# Mutating a minibinder against RaiA

The target is ribosome-associated translation inhibitor RaiA, from unclassified Candidatus Saccharibacteria.

Target sequence: MVELNISGVHFELDEGIKGYVEKKIGVMDKYVPRNERGASRGEVVLSEEEGKSKNRYTCDVTLYMPHETITAQESTVSIYAAVDIVEEKLKTQLLKHKDKQQNDRQRRRSIRMLKQFRGRR

Starting binder: MSDEDRAFLRDLDRQLRRFARAMRDLRRNARNGGDADRDERRAIRAFRSFIRFRLEEFARRRA

Here is the predicted structure of the unmutated complex.
């Protein structure tokens, strides 16, 4: 689980919302190699903009991982939705990066294997 | 009733009131060209997910 520091700006934190953030954002380490999971950290800021009638809840997350820093932010109609959207954004970024690396390795291996066969059949 | 039970119910009441306000604001903003249908589905799904999490956590801690 990613070690999270959760804070609020004009937003009252309670045990419930903190636990929800841990559940949704804290599990991002499953998209990270096992040997790097204990080194991953995150900062989560939950905020509410006073006097605003639209999209007044913001979730801002920064994940510090060994090889990259990933950020995501969303302002929307509820704090729960903001957290869910940021979760999706973070997951998409992590999976896209991982898939590209795996595809590049597999392409290079496949090309090398085909060259070894060079009409040998 | 335990202090933990009272705190849980108090938090739940606060979250329900916040959610109800968000839904009212969302319906009002639909007149002004907001994407209310998608926003409403997203807000409801997220709130259901949060409530499910809270109920499961509460049941586990009563052990």
């Amino acid at each position: 689980m990613v070690e999270l520091n959760i804070s609020g700006v004009h937003f009252e934190l309670d045990e419930g919302i903190k636990g929800y953030v841990e559940k949704k954002i804290g599990v991002m380490d499953k998209y990270v190699p096992r040997n790097e999971r204990g080194a991953s950290r995150g900062e989560v800021v939950l905020s509410e903009e006073e006097g605003k009638s639209k999209n007044r809840y913001t979730c801002d997350v920064t994940l510090y991982m060994p090889h990259e820093t990933i950020t995501a932010q969303e302002s929307t109609v509820s704090i729960y939705a903001a957290v869910d959207i940021v979760e999706e954004k973070l997951k998409t970024q992590l999976l896209k990066h991982k898939d590209k690396q795996q595809n590049d390795r597999q392409r290079r291996r496949s090309i090398r294997m085909l060259k070894q066969f060079r009409g040998r059949r | 009733m335990s202090d933990e039970d009272r705190a849980f119910l108090r938090d739940l009441d606060r979250q329900l009131r916040r959610f109800a306000r968000a839904m009212r604001d969302l319906r009002r903003n639909a007149r002004n060209g907001g994407d209310a249908d998608r926003d409403e589905r997203r807000a409801i799904r997220a709130f259901r997910s949060f409530i499910r999490f809270r109920l499961e956590e509460f049941a586990r801690r009563r052990a």

Nothing here has been measured: the structures are predictions, and every binding outcome is computed from them.

## Round 1: R54L

R54, on the binder's second helix, rests against the target's G16 and is swapped for leucine. Computed binding falls sharply, so the starting design remains the baseline. The variant cannot be placed reliably on the target. One possibility is that this spot prefers a polar side chain to a greasy one.

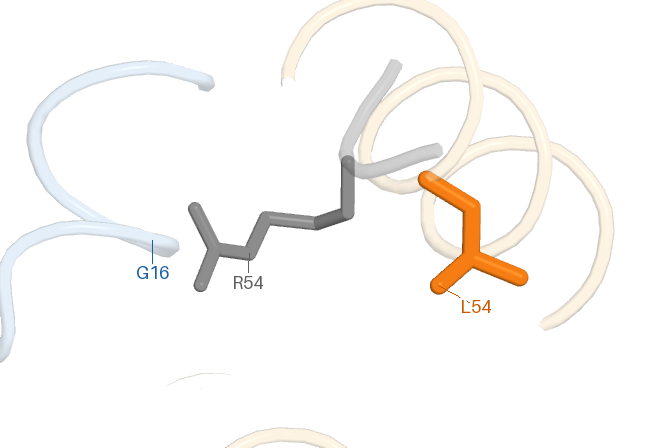
R54L beside target G16, with the old side chain in gray, the new one in orange and the target in blue. The close-ups each come from a single predicted structure, whose polar contacts are dashed; a bond that most other predictions lack is treated as absent in the text.

## Round 2: L26W and F50L

In the binder's first helix, L26 touches target V77 and grows into tryptophan. In the second, F50 lies against target G16, Y20 and Y80 and shrinks to leucine.

The pair sends computed binding far down, leaving no dependable model of the complex. Tryptophan may be too bulky, or leucine may be a poor substitute for a ring among tyrosines.

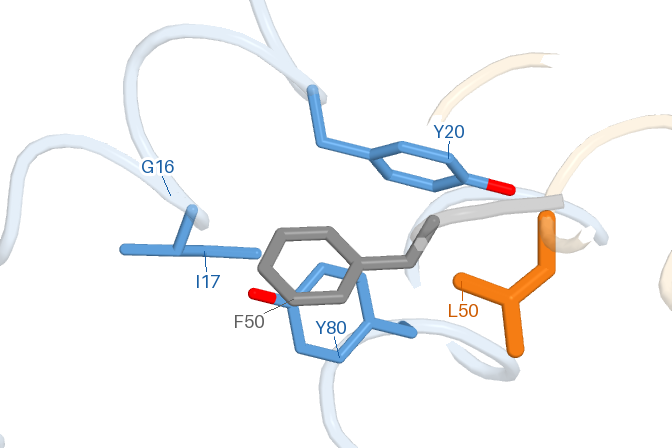
F50L with target G16, I17, Y20 and Y80.

## Round 3: A46E and F53Y

Both mutations are on helix 2, where A46 nestles against target Y80 and A81, and F53 covers target G19, Y20 and K23. Computed binding drops steeply, and the binder's position becomes uncertain. Forcing a charged glutamate into an alanine-sized space is a plausible cause, though the added tyrosine hydroxyl could contribute.

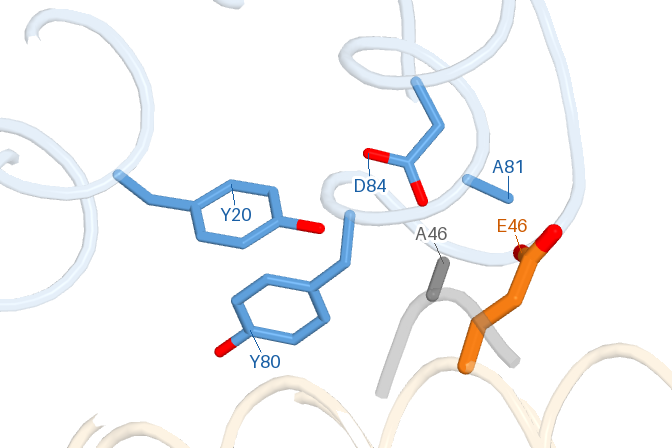
A46E among target Y20, Y80, A81 and D84.

## Round 4: D25E and A43V

D25 on helix 1 has no consistent partner, while A43 on helix 2 only grazes target V77 and S78. With both enlarged, computed binding holds about level, and the baseline stays.

E25 reaches target R56 to form a salt bridge, and V43 meets target S78. Exposed salt bridges often add little because water competes for the charges, which may apply here.

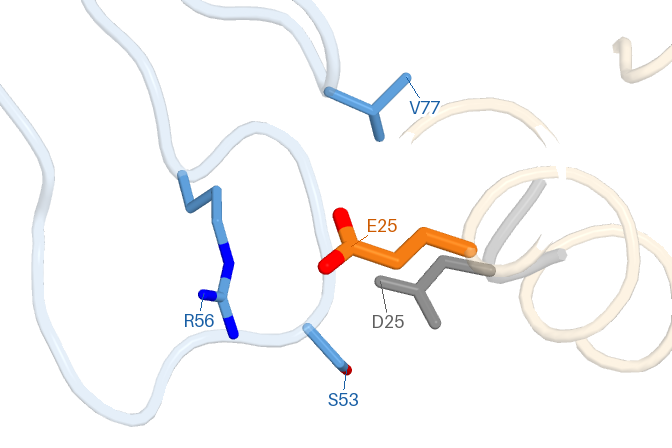
D25E with target S53, R56 and V77.

## Round 5: R18H and A22L

On helix 1, R18 leans on target F11 and A22 brushes target V77. Changing them to histidine and leucine lowers computed binding. No trustworthy bound arrangement emerges, so the cause is a guess: histidine may lack arginine's reach, or leucine may crowd the target.

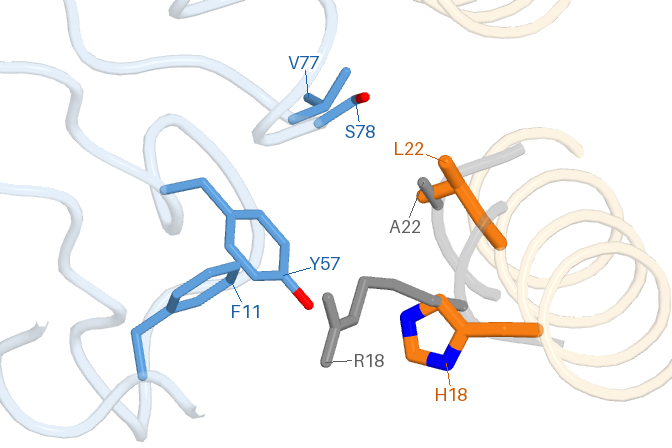
R18H and A22L near target F11, Y57, V77 and S78.

## Round 6: F47I and F50L

Two helix 2 rings give way to branched side chains. F47 touches target Y80, as does F50, which also meets target G16 and Y20.

Computed binding goes down a long way, with no clear docking position. Both variants containing F50L have now fared badly, suggesting that the ring matters, although neither tests that mutation alone.

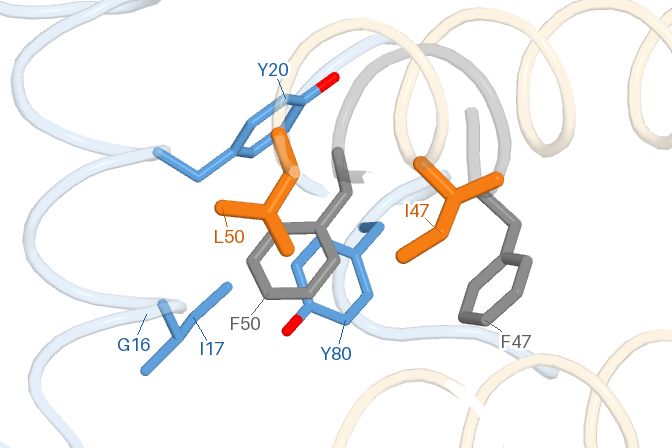
F47I and F50L with target G16, I17, Y20 and Y80.

## Round 7: A22G and D25E

Binder A22 gives up the methyl group that skims target V77, and the unpartnered D25 again becomes glutamate. There is little change in computed binding, and neither mutation is kept. G22 still skims V77, while E25 lies along target R56 and pairs with its charge. Once more, that bridge comes without a net gain.

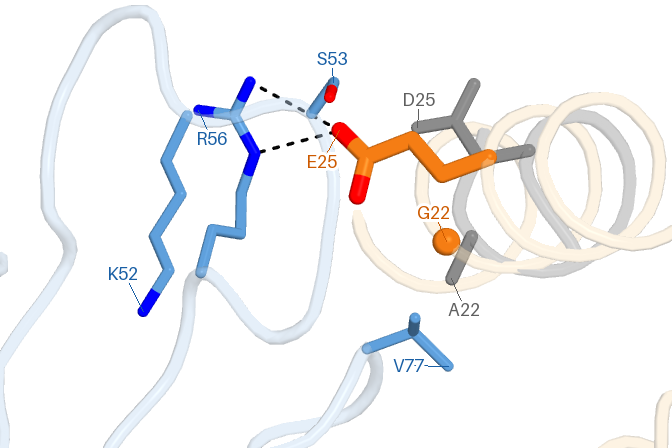
A22G and D25E near target K52, S53, R56 and V77.

## Round 8: F50I and F53N

Binder F50 and F53 share target Y20 and together cover the target helix from G16 to K23. With isoleucine and asparagine in their places, computed binding declines. The complex cannot be modelled with confidence, but the loss of broad, nonpolar rings against this helix is a reasonable explanation.

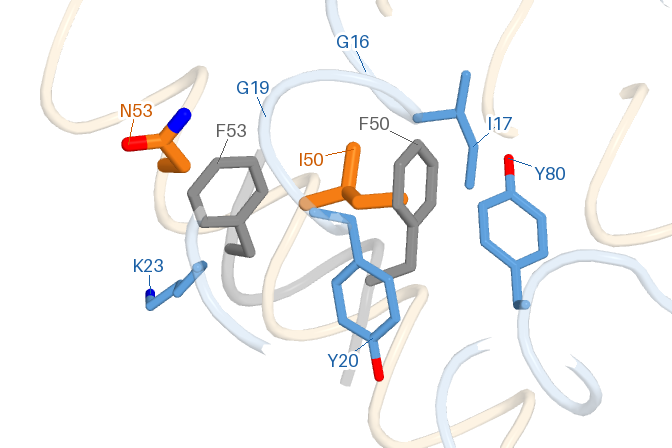
F50I and F53N with target G16, I17, G19, Y20, K23 and Y80.

## Round 9: L9F and L26I

Two helix 1 leucines change: L9, which has no lasting target contact, and L26, which sits on target V77. Computed binding goes up, and both mutations enter the baseline.

F9 stays out of the interface, and I26 keeps the V77 contact. Elsewhere, binder R14 gains a salt bridge to target D14, and binder R21 settles against target R56. The helix may sit a little differently, but neither mutation can claim the credit alone.

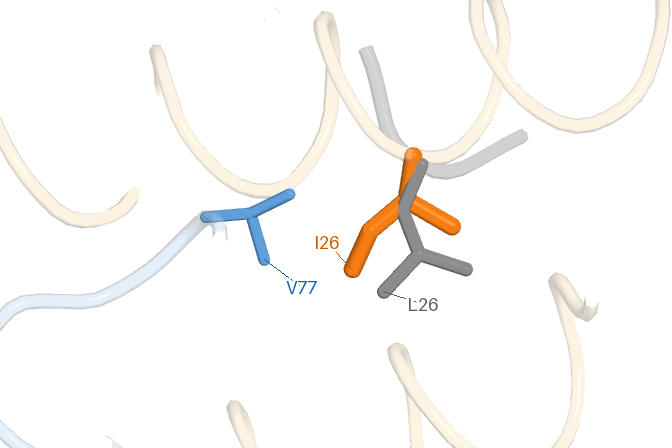
L26I beside target V77.

## Round 10: R21E and S49D

R21 on helix 1 forms a salt bridge with target E48 and a hydrogen bond with Y57, while lying against the target's similarly charged R56. S49 on helix 2 hydrogen-bonds to target Y20. Making both acidic brings computed binding down.

E21 now pairs with R56 but loses the links to E48 and Y57. D49 loses Y20 and sits near the target's negative D84. Relieving one repulsion apparently cannot pay for the lost bonds and a new repulsion.

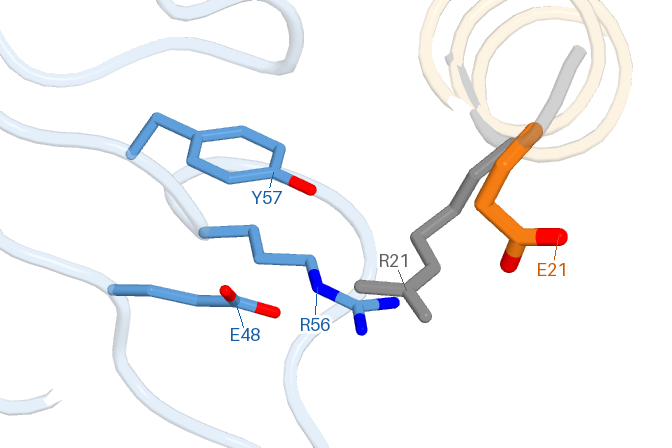
R21E with target E48, R56 and Y57.

## Round 11: Q15N

In the current baseline, Q15 on helix 1 rests on target Y80. Asparagine keeps its amide but is one carbon shorter. Computed binding rises sharply, making this the new baseline.

N15 hydrogen-bonds to target D14 and Y80, including a backbone bond with Y80, and binder F50 picks up target I17. The shorter side chain seems to place its amide at a better distance, with less flexibility to lose.

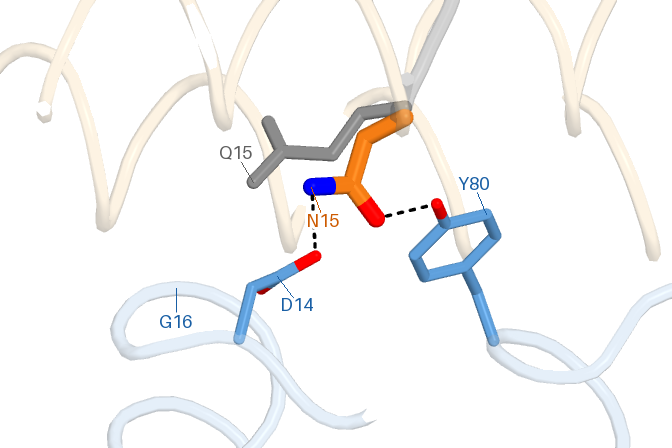
Q15N with target D14, G16 and Y80.

## Round 12: N15T and R54N

Binder N15, bonded to target D14 and Y80, becomes threonine, while R54, against target G16, becomes asparagine. Computed binding climbs, and both are carried forward.

T15 retains packing and a hydrogen bond with Y80 but lets go of D14, and N54 still touches G16. Binder R18 gains a hydrogen bond to Y80 as binder F47 loses touch with it, and binder A22 and D25 close in on target V77. The benefit may come from this broader resettling, which either mutation could cause.

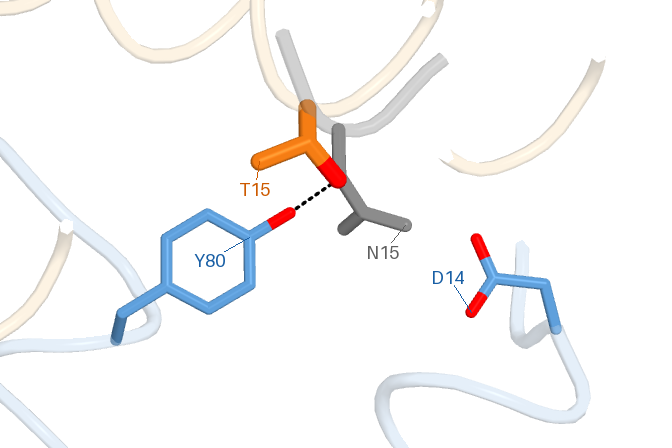
N15T beside target D14 and Y80.

## Round 13: T15K and A46S

Binder T15 hydrogen-bonds to target Y80, and A46 fits against target Y80 and A81. Substituting lysine and serine produces a large drop in computed binding.

K15 leaves Y80 for a salt bridge with target D14, and binder R18 also loses its bond to Y80. S46 keeps alanine's contacts and adds a hydrogen bond to target D84, making the long lysine the likelier culprit.

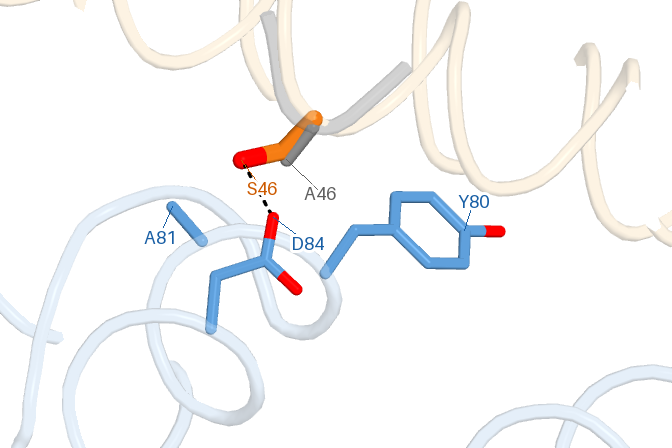
A46S with target Y80, A81 and D84.

## Round 14: T15I

Isoleucine preserves the branched shape of binder T15, next to target Y80, but adds bulk and has no hydroxyl. Computed binding plunges, so threonine stays. I15 makes no hydrogen bond and hardly meets Y80, suggesting that this site needs a compact, polar side chain.

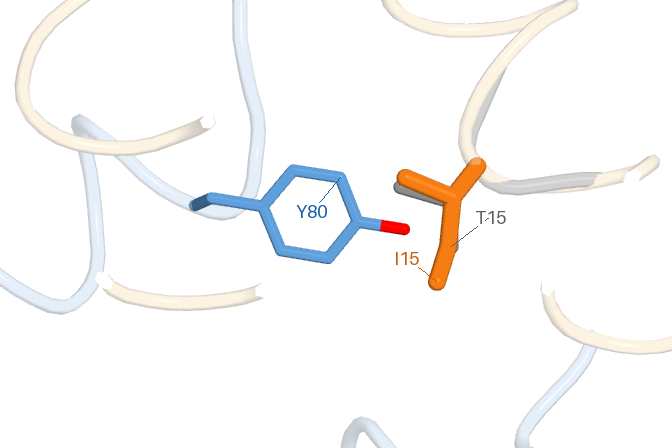
T15I beside target Y80.

## Round 15: I26T

Binder I26, resting on target V77, becomes the smaller, more polar threonine. Computed binding is essentially unchanged, and the baseline keeps isoleucine. T26 makes only glancing contact with V77, so close packing here appears dispensable.

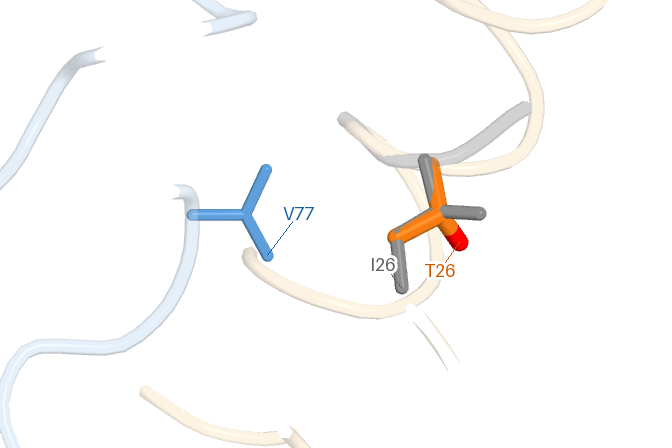
I26T beside target V77.

## Round 16: A22D and A46S

Binder A22, now against target V77, becomes aspartate, and A46, against target Y80 and A81, again becomes serine. Computed binding stays about where it was, and neither is adopted.

D22 hydrogen-bonds to target Y57 and S46 to target D84, while binder T15 loses its hold on target Y80. These gains and losses may cancel. Serine's acceptability here also strengthens the suspicion against T15K in round 13.

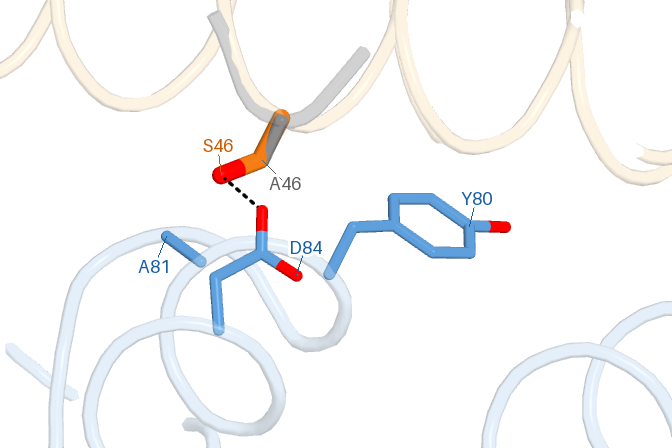
A46S near target Y80, A81 and D84.

## The final design: L9F, Q15T, L26I and R54N

The best design comes from round 12, with computed binding far above that of the start.

Final binder: MSDEDRAFFRDLDRTLRRFARAMRDIRRNARNGGDADRDERRAIRAFRSFIRFNLEEFARRRA

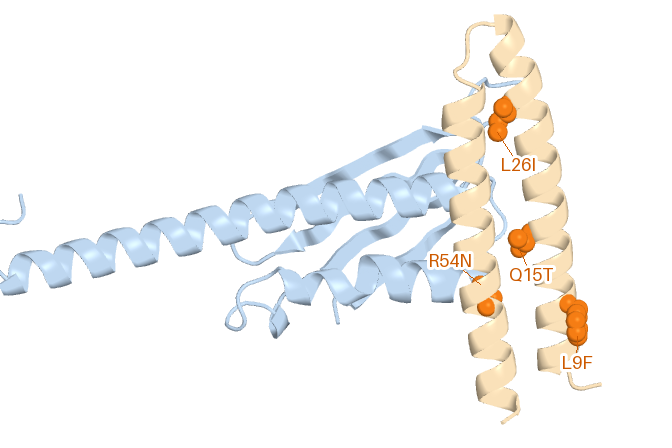
The final complex, with the target in pale blue, the binder in pale orange and side chains that differ from the start as orange spheres.

## What RaiA wants from a binder

The predictions favor an interface built around target Y80 and Y20. Binder position 15 gives the clearest lesson: a short, polar asparagine or threonine suits Y80. Nearby, binder R18 contacts target F11 and Y80, while binder R14 and R21 pair with target acids.

On helix 2, the models favor a small residue at 46, serine at 49 beside target Y20, and phenylalanines at 50 and 53, although these preferences rest on paired mutations. Position 54 accepts polar arginine or asparagine, and on helix 1, position 26 tolerates modestly sized side chains.

Predicted binding argues against isoleucine at 15 and leucine at 54. Less directly, it warns against lysine at 15, tryptophan at 26, acids at 46 or 49, and removing the helix 2 rings. Extra salt bridges are no guarantee of a computed gain, especially when they displace existing contacts with the target's tyrosines.